Interviewer: The target is a reverse transcriptase zinc-binding domain-containing protein from Eleusine coracana subsp. coracana, possibly just one domain of it: MKPCFWGRCILSLIRESGRVGRLPKCRFFLWLVAHDRCWTADRLAHRGLEHPEKCPLCDQEDETIDHILVSCVFARQFWFSLLRQVGLQQLSPLPDNKCFMEWWKMASEAAGGLTSRGLNTLIILGAWILWNHRNRCVFDGVSPSLAAALVQAGEERYLWELAGAKGFILFDSPAP

The starting design is a 66-residue minibinder: MTFEEAKERLREWLRENGLDAEVESADSDEDLADVVVYHFQRSISHSDDEIAEAALIVLEELEERR

Here is the predicted structure of the unmutated complex.
């Protein structure tokens, strides 16, 4: 299945924004998200493989990629806290936001102009951190920790800025 | 890396992980890609960048051919 127009735009932005050593893995993850190629829980069960039955971050709802990235209560708290750091907390996902790509598109459009460049890079980073945190919970037995996820996001943001990630510097300027 | 080289690297990776039967039962390039996506996706943060790049080469080419 080909991604929608916004999904194709994001894949181009990912290619342009990241220089961090984990870029191929981040591109792969977001390519799967954009193409709706993530395996569902029923596919995992059909192959007789281990899979989480509930979201490993909130333990309340079924695991889907859209849940992990946008509708999960953990994810919504993560986005609020991350976006607050740059004064954009009003763009955080609300409980009725169920599709990650649709939320991202609306947030980017609402930010507008040069701010949307920084926002898009930050959302790419945040999605990568949420996915990594989920993997630590599933495979390393770590309990979900909003504080730990936010620390990792800050560390990764610094590394991405050193590698030349575009758009983050726009958050250091006052809005017009 | 070429498309054929990427496919062979992915087959090698699957064999290194004890998934020889899944390599042999893949009847098409699309079947191979599905197997790789499944196994690599769940471990993506712990896997090598080389495998991620090989997977993207294969997946992007297959999407272009559709």
């Amino acid at each position: 299945m080909k991604p929608c127009f916004w999904g194709r735009c994001i894949l181009s932005l990912i290619r342009e924004s990241g220089r961090v050593g984990r870029l191929p893995k981040c591109r792969f993850f977001l390519w799967l998200v954009a193409h709706d190629r993530c395996w569902t829980a029923d596919r995992l069960a059909h192959r007789g493989l281990e899979h989480p039955e509930k979201c490993p971050l909130c333990d309340q709802e079924d695991e889907t990629i859209d849940h992990i990235l946008v509708s999960c209560v953990f994810a919504r708290q993560f986005w609020f806290s991350l976006l607050r750091q740059v004064g954009l907390q009003q763009l955080s996902p609300l409980p009725d936001n169920k599709c990650f790509m649709e939320w991202w598109k609306m947030a980017s459009e609402a930010a507008g102009g040069l701010t949307s460049r920084g926002l898009n890079t930050l959302i790419i980073l945040g999605a990568w951190i949420l996915w990594n945190h989920r993997n630590r919970c599933v495979f390393d037995g770590v309990s979900p920790s909003l504080a730990a996820a936010l620390v990792q996001a800050g560390e990764e943001r610094y590394l991405w800025e050193l590698a030349g990630a575009k758009g983050f510097i726009l958050f250091d300027s006052p809005a017009p | 890396m070429t498309f054929e080289e990427a496919k062979e690297r992915l087959r090698e990776w699957l064999r290194e992980n004890g998934l020889d039967a899944e390599v042999e039962s893949a009847d098409s390039d699309e079947d191979l890609a599905d197997v790789v996506v499944y196994h690599f996706q769940r471990s993506i943060s712990h896997s090598d960048d080389e495998i991620a790049e090989a997977a993207l080469i294969v997946l992007e080419e297959l999407e272009e051919r559709r």

Where do they meet?

Designer: Binder helices 3 and 4 cover a hydrophobic patch around target F28, W31, L32 and W131, with binder acids pairing with target R15, R27 and R37. These structures and all outcomes are model predictions, so experiments might disagree.

Interviewer: The candidate with replacements L56V and E60M binds about as well as its parent, the best design so far. True or false?

Designer: False; predicted binding is far worse. Binder L56 lies against target R27, F28 and W31, while E60 pairs with target R15 and R27. Shortening one and neutralizing the other plausibly removes that support, but the candidate has no reliable placement to inspect.

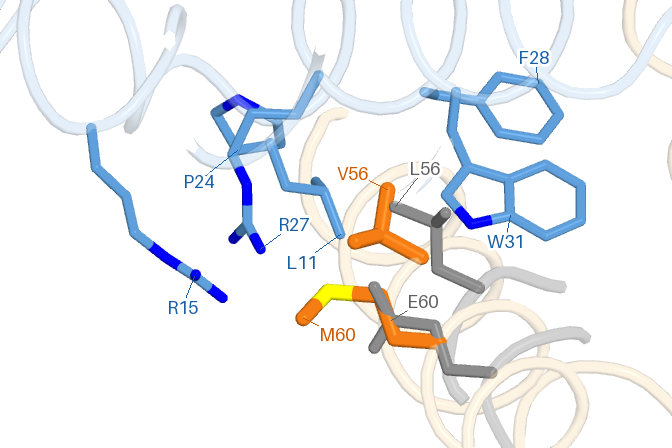
L56V and E60M, with old side chains gray, new ones orange, and target residues including R15, R27, F28 and W31 blue. These views use one predicted model apiece and draw its polar contacts as dashes; the discussion ignores those that don't recur across predictions.

Interviewer: Would D49L with E63Q help or hurt?

Designer: Hurt, the model says. In the parent, D49 touches target P24 and E63 touches target H35. Losing acids beside a basic surface may matter, though the new arrangement is too uncertain to tell.

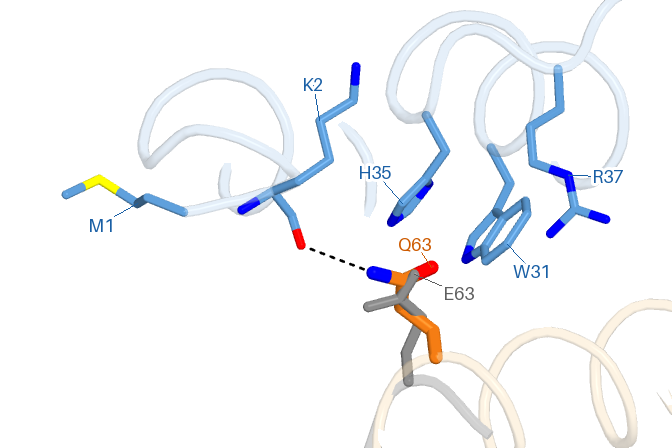
E63Q near target W31, H35 and R37.

Interviewer: Which way do F40S and L56K shift affinity?

Designer: Neither way; predicted affinity is about unchanged. Serine gives up F40's contact with target F28, but lysine still reaches target F28 and W31, perhaps using its long hydrocarbon stem as a substitute for leucine. The parent stays.

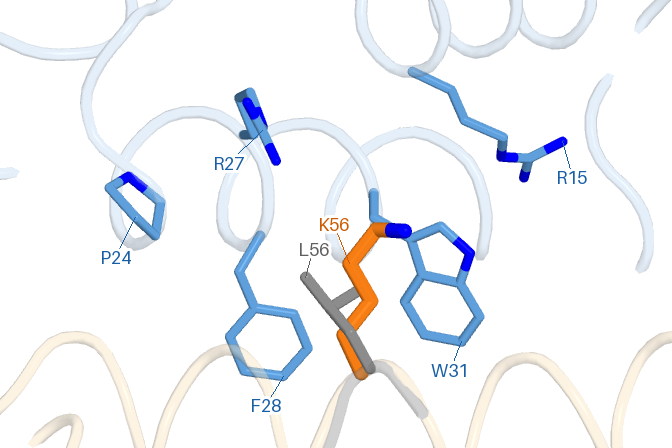
L56K beside target R27, F28 and W31.

Interviewer: E22Q with R66Q binds about like the parent. True or false?

Designer: True, as modelled. Binder position 22 has no lasting contact either way. Q66 removes a positive charge near target R37 and only grazes target M1, while binder E60 loses its pairing with target R27. Neither replacement is kept.

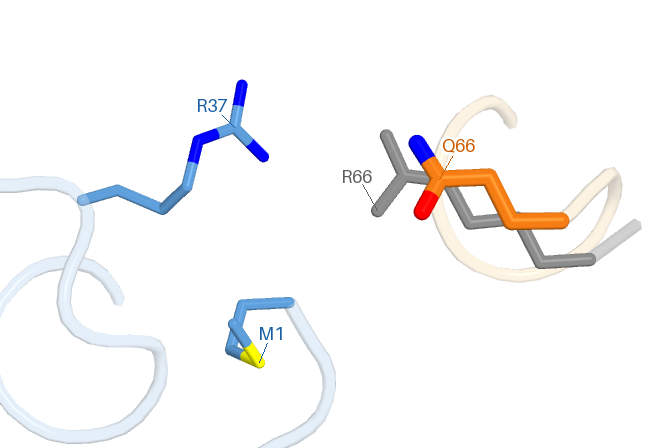
R66Q near target M1 and R37.

Interviewer: Would D34I with L56A help or hurt?

Designer: Hurt badly, with no dependable complex predicted. Isoleucine cannot reproduce D34's salt bridge to target R37, and alanine offers target F28 and W31 much less surface than leucine. Either loss could be responsible.

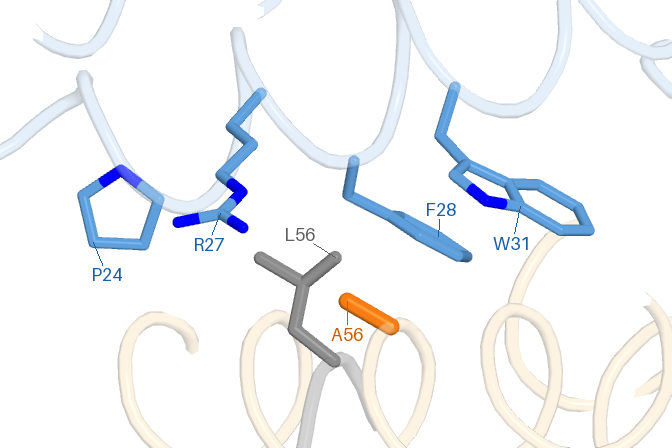
L56A beside target R27, F28 and W31.

Interviewer: Predict how S47R with R66L shifts affinity.

Designer: It is expected to stay about level. Binder S47 only brushes target K25, and neither new side chain holds a contact. Removing the like charge near target R37 again brings no net benefit, so the parent remains.

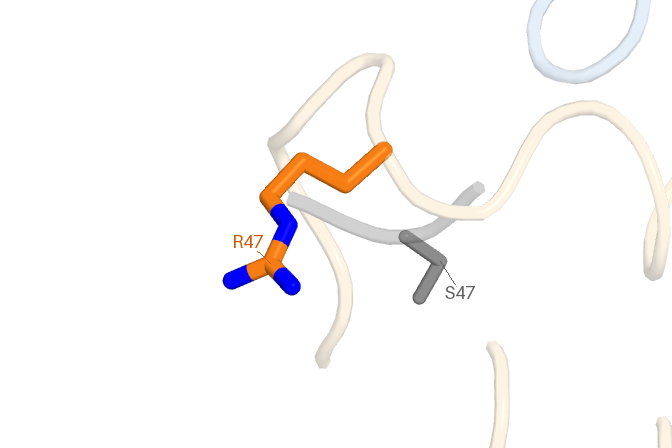
S47R, with the old binder overlaid on the new pose and no target residue close enough to draw.

Interviewer: I44K with L56M roughly matches the parent. True or false?

Designer: False; it is predicted to bind better and becomes the parent. Binder position 44 trades packing against target K25, W128 and W131 for a salt bridge to target D140, while methionine keeps leucine's partners. Binder D34 also gains bridges to target R43 and R47. The new charge pairs are a plausible cause, though neither replacement is tested alone.

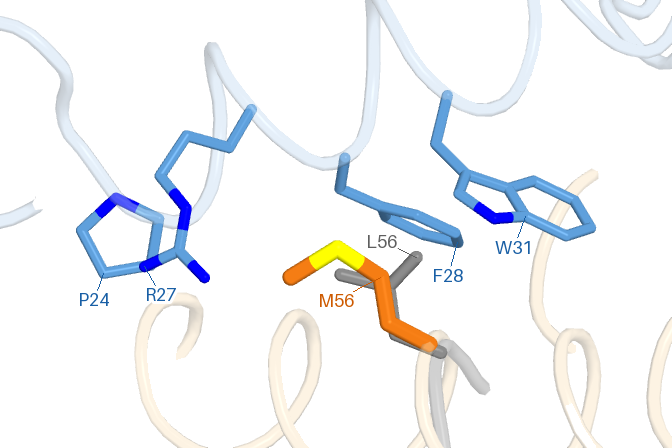
L56M beside target R27, F28 and W31.

Interviewer: Would A55L with E63D help or hurt?

Designer: Hurt greatly, by prediction. Binder position 55 still meets target F28, where leucine may be too bulky. The shorter acid at 63 keeps its bridge to target R37 and makes hydrogen bonds to target M1 and H35, but no longer rests against target W31.

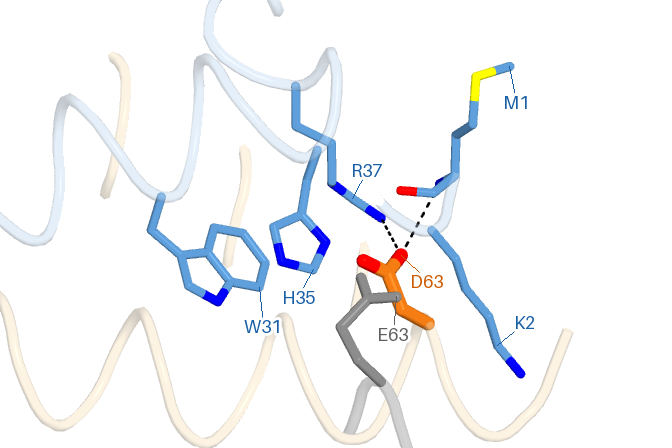
E63D among target M1, W31, H35 and R37.

Interviewer: Where do D48W and E63N take affinity?

Designer: Sharply downward in the model. Tryptophan touches target K25, as D48 does. N63 hydrogen-bonds to target H35 but loses the packing with target W31 and the bridge to R37, suggesting that glutamate's reach and charge are useful.

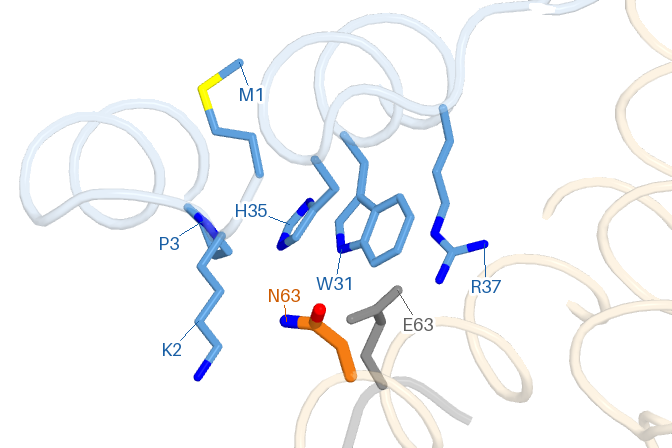
E63N near target W31, H35 and R37.

Interviewer: D48S with E53P binds about as well as the parent. True or false?

Designer: False; computed binding is worse. Serine keeps only a glancing contact with target K25. Proline still meets target P24, as E53 does, but lacks a backbone amide hydrogen and may disturb helix 4.

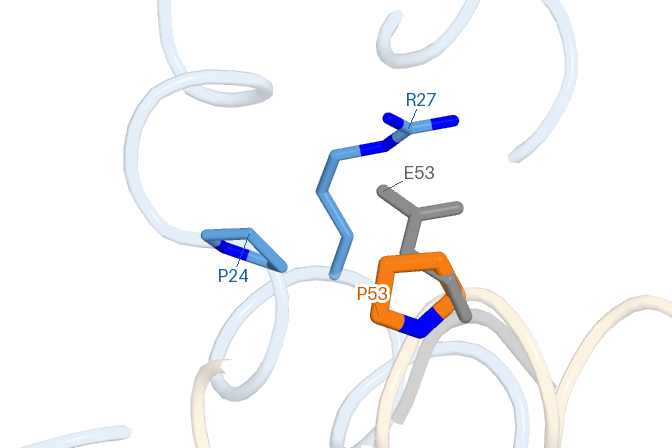
E53P beside target P24 and R27.

Interviewer: Would D34Y with F40P help or hurt?

Designer: Hurt severely, and the model cannot settle on a placement. Tyrosine removes the charge pairing binder D34 with target R37, R43 and R47. Proline removes a ring lying against target K25 and F28, and may also bend helix 3.

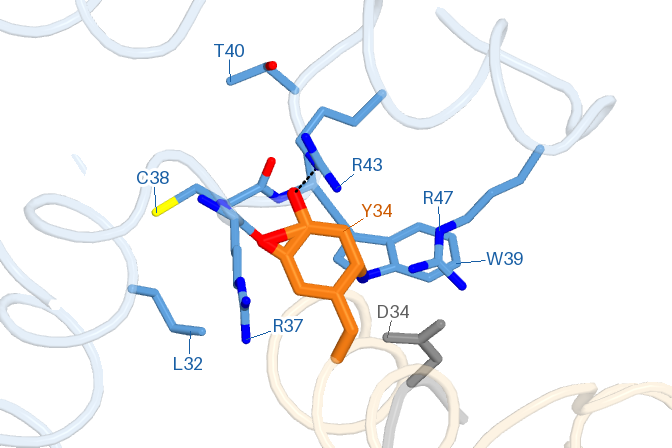
D34Y among target R37, W39, R43 and R47.

Interviewer: Predict the direction for E60D with E63M.

Designer: Downward; expected affinity falls a long way. D60 hydrogen-bonds to target W31 but loses the bridge to target R15. M63 preserves contact with target W31 and H35 but cannot pair with target R37. Those contacts apparently cannot make up for the salt bridges.

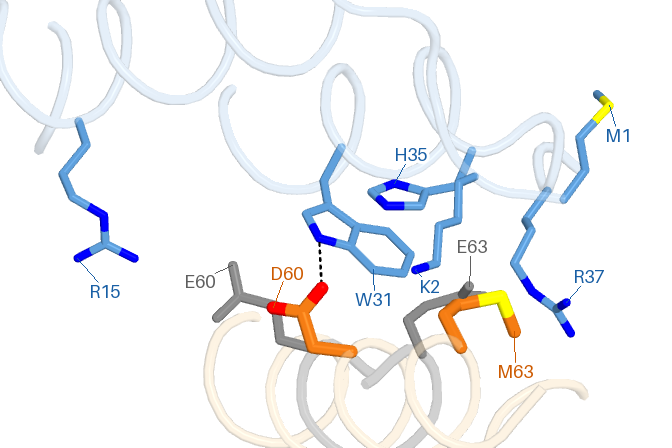
E60D and E63M near target R15, W31, H35 and R37.

Interviewer: Q41N with M56L is about equal to the parent. True or false?

Designer: False; predicted binding improves, making this the parent. Binder Q41 hydrogen-bonds to the backbone of target W39 and touches W131, whereas the shorter asparagine sits against target W131 and F139. Position 56 returns to leucine with the same partners, and binder V37 gains contact with target F28. A snugger aromatic fit may explain the gain.

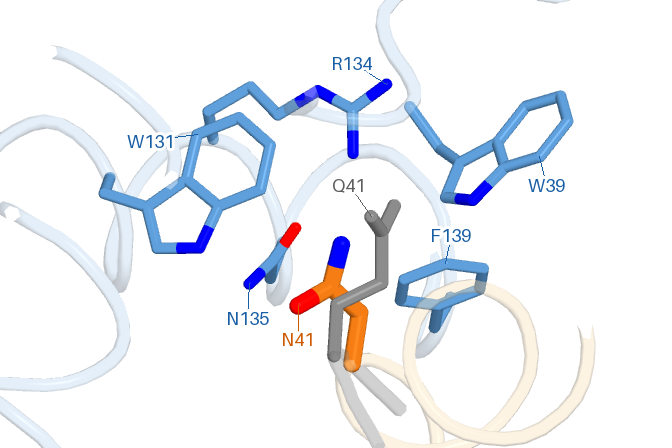
Q41N among target W39, W131, N135 and F139.

Interviewer: Would S45D with H46R help or hurt?

Designer: Help, according to the prediction, and both carry forward. Neither loop position holds a contact in the parent. D45 still has none, but R46 forms a salt bridge with target D140. Nearby, binder S47 meets target W128 and binder D49 hydrogen-bonds to the backbone of target K25. Arginine looks the likelier contributor, though D45 could help shape the loop.

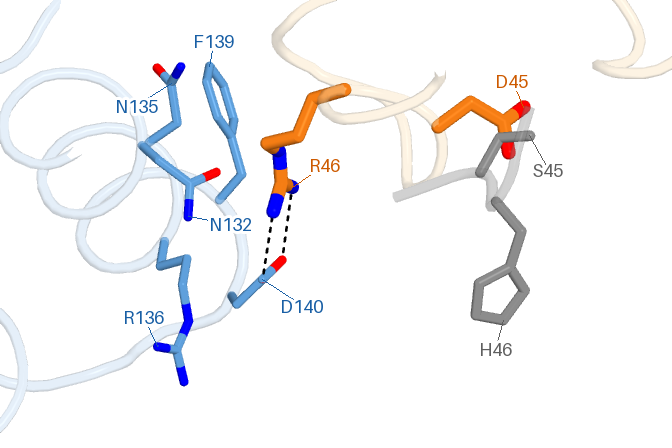
S45D and H46R near target R136, F139 and D140, with the old binder overlaid on the new pose.

Interviewer: Which way does N41L with E60V move affinity?

Designer: Steeply down, as computed, and the binder shifts. Leucine touches target L32, C38 and W131 but loses N41's hydrogen bond to that tryptophan. Valine touches target W31 but loses E60's bridge to target R27. Hydrophobic contact seems a poor exchange for these polar links.

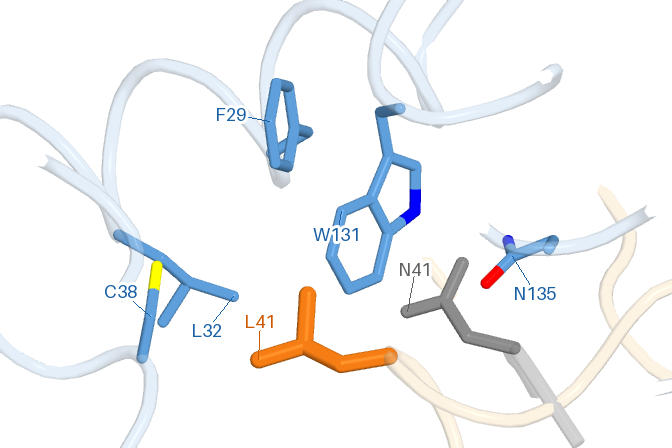
N41L among target L32, C38 and W131.

Interviewer: R46H with L59H leaves binding about the same. True or false?

Designer: False; modelled binding is far weaker, in a shifted pose. H46 meets target K25 instead of pairing with target D140. H59 stays against target F28 and W31, where a polar ring probably suits less well than leucine.

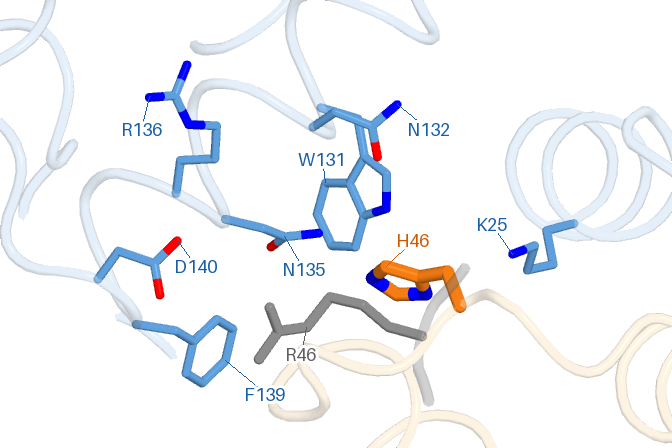
R46H with target K25, F139 and D140.

Interviewer: Would D34T with A55I help or hurt?

Designer: Hurt a great deal, leaving no trustworthy predicted complex. Threonine lacks the charge for D34's bridge to target R37, and branched isoleucine may crowd target F28 where alanine fits.

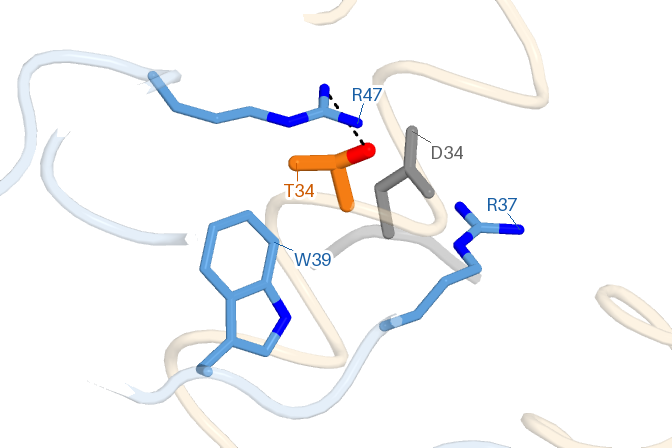
D34T near target R37, W39 and R47.

Interviewer: Predict the shift from R46P with S47E.

Designer: Downward; predicted affinity drops heavily. Binder position 46 loses its bridge to target D140, position 47 leaves target W128, and binder D49 loses its hydrogen bond to target K25. Binder D34 regains bridges to target R43 and R47, apparently too little compensation for the loop's lost grip.

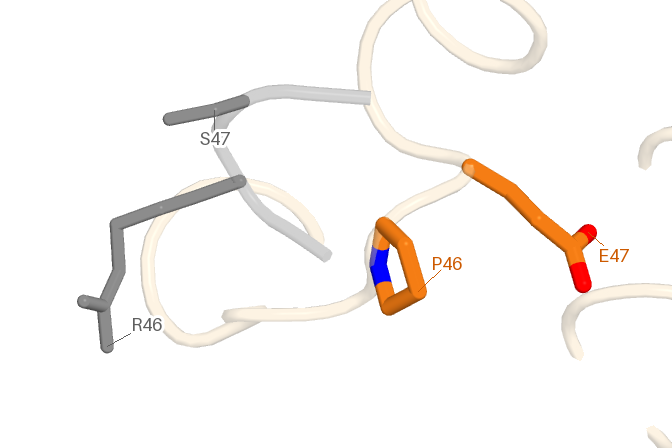
R46P and S47E, with the old binder overlaid on the new pose and no target residue close enough to draw.

Interviewer: Which design comes out best overall?

Designer: The one carrying Q41N, I44K, S45D and H46R, which has a confidently modelled interface and is predicted to bind far better than the start: MTFEEAKERLREWLRENGLDAEVESADSDEDLADVVVYHFNRSKDRSDDEIAEAALIVLEELEERR

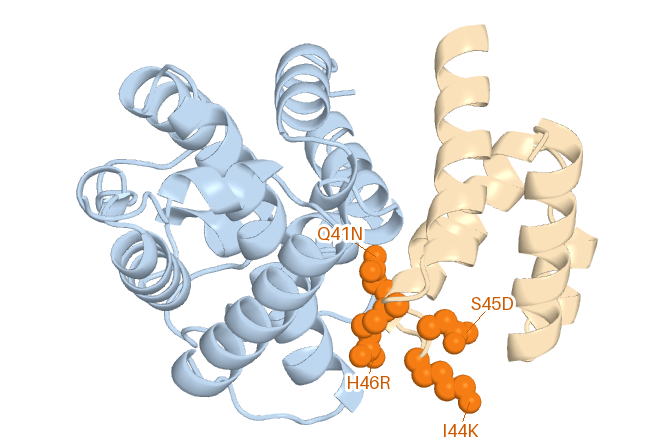
The whole final complex, with the target pale blue, the binder pale orange and side chains that differ from the start as orange spheres.

Interviewer: What does this target want from a binder?

Designer: The predictions favor a hydrophobic center with charge pairs around it, although paired replacements leave individual preferences as inferences. Binder V37, F40, A52, A55, L56 and L59 cover the patch around target F28 and W31, while binder Y38 meets target W39. Position 55 seems best kept small, and 56 appears to need reach: leucine, methionine and lysine are accommodated, whereas candidates with valine or alanine fare badly.

Around that center, the predictions favor binder D34 facing target R37, binder E60 facing target R27 or R15, and binder N41 hydrogen-bonding to target W131. They also favor a long, positive loop side chain reaching target D140, supplied first by K44 and finally by R46. Binder E63 looks worth keeping, since every candidate replacing it loses ground, though the final contacts don't explain why.

They weigh against neutralizing or shortening those acids, adding bulk at binder position 55, and putting proline into the contacting helices or the loop between them.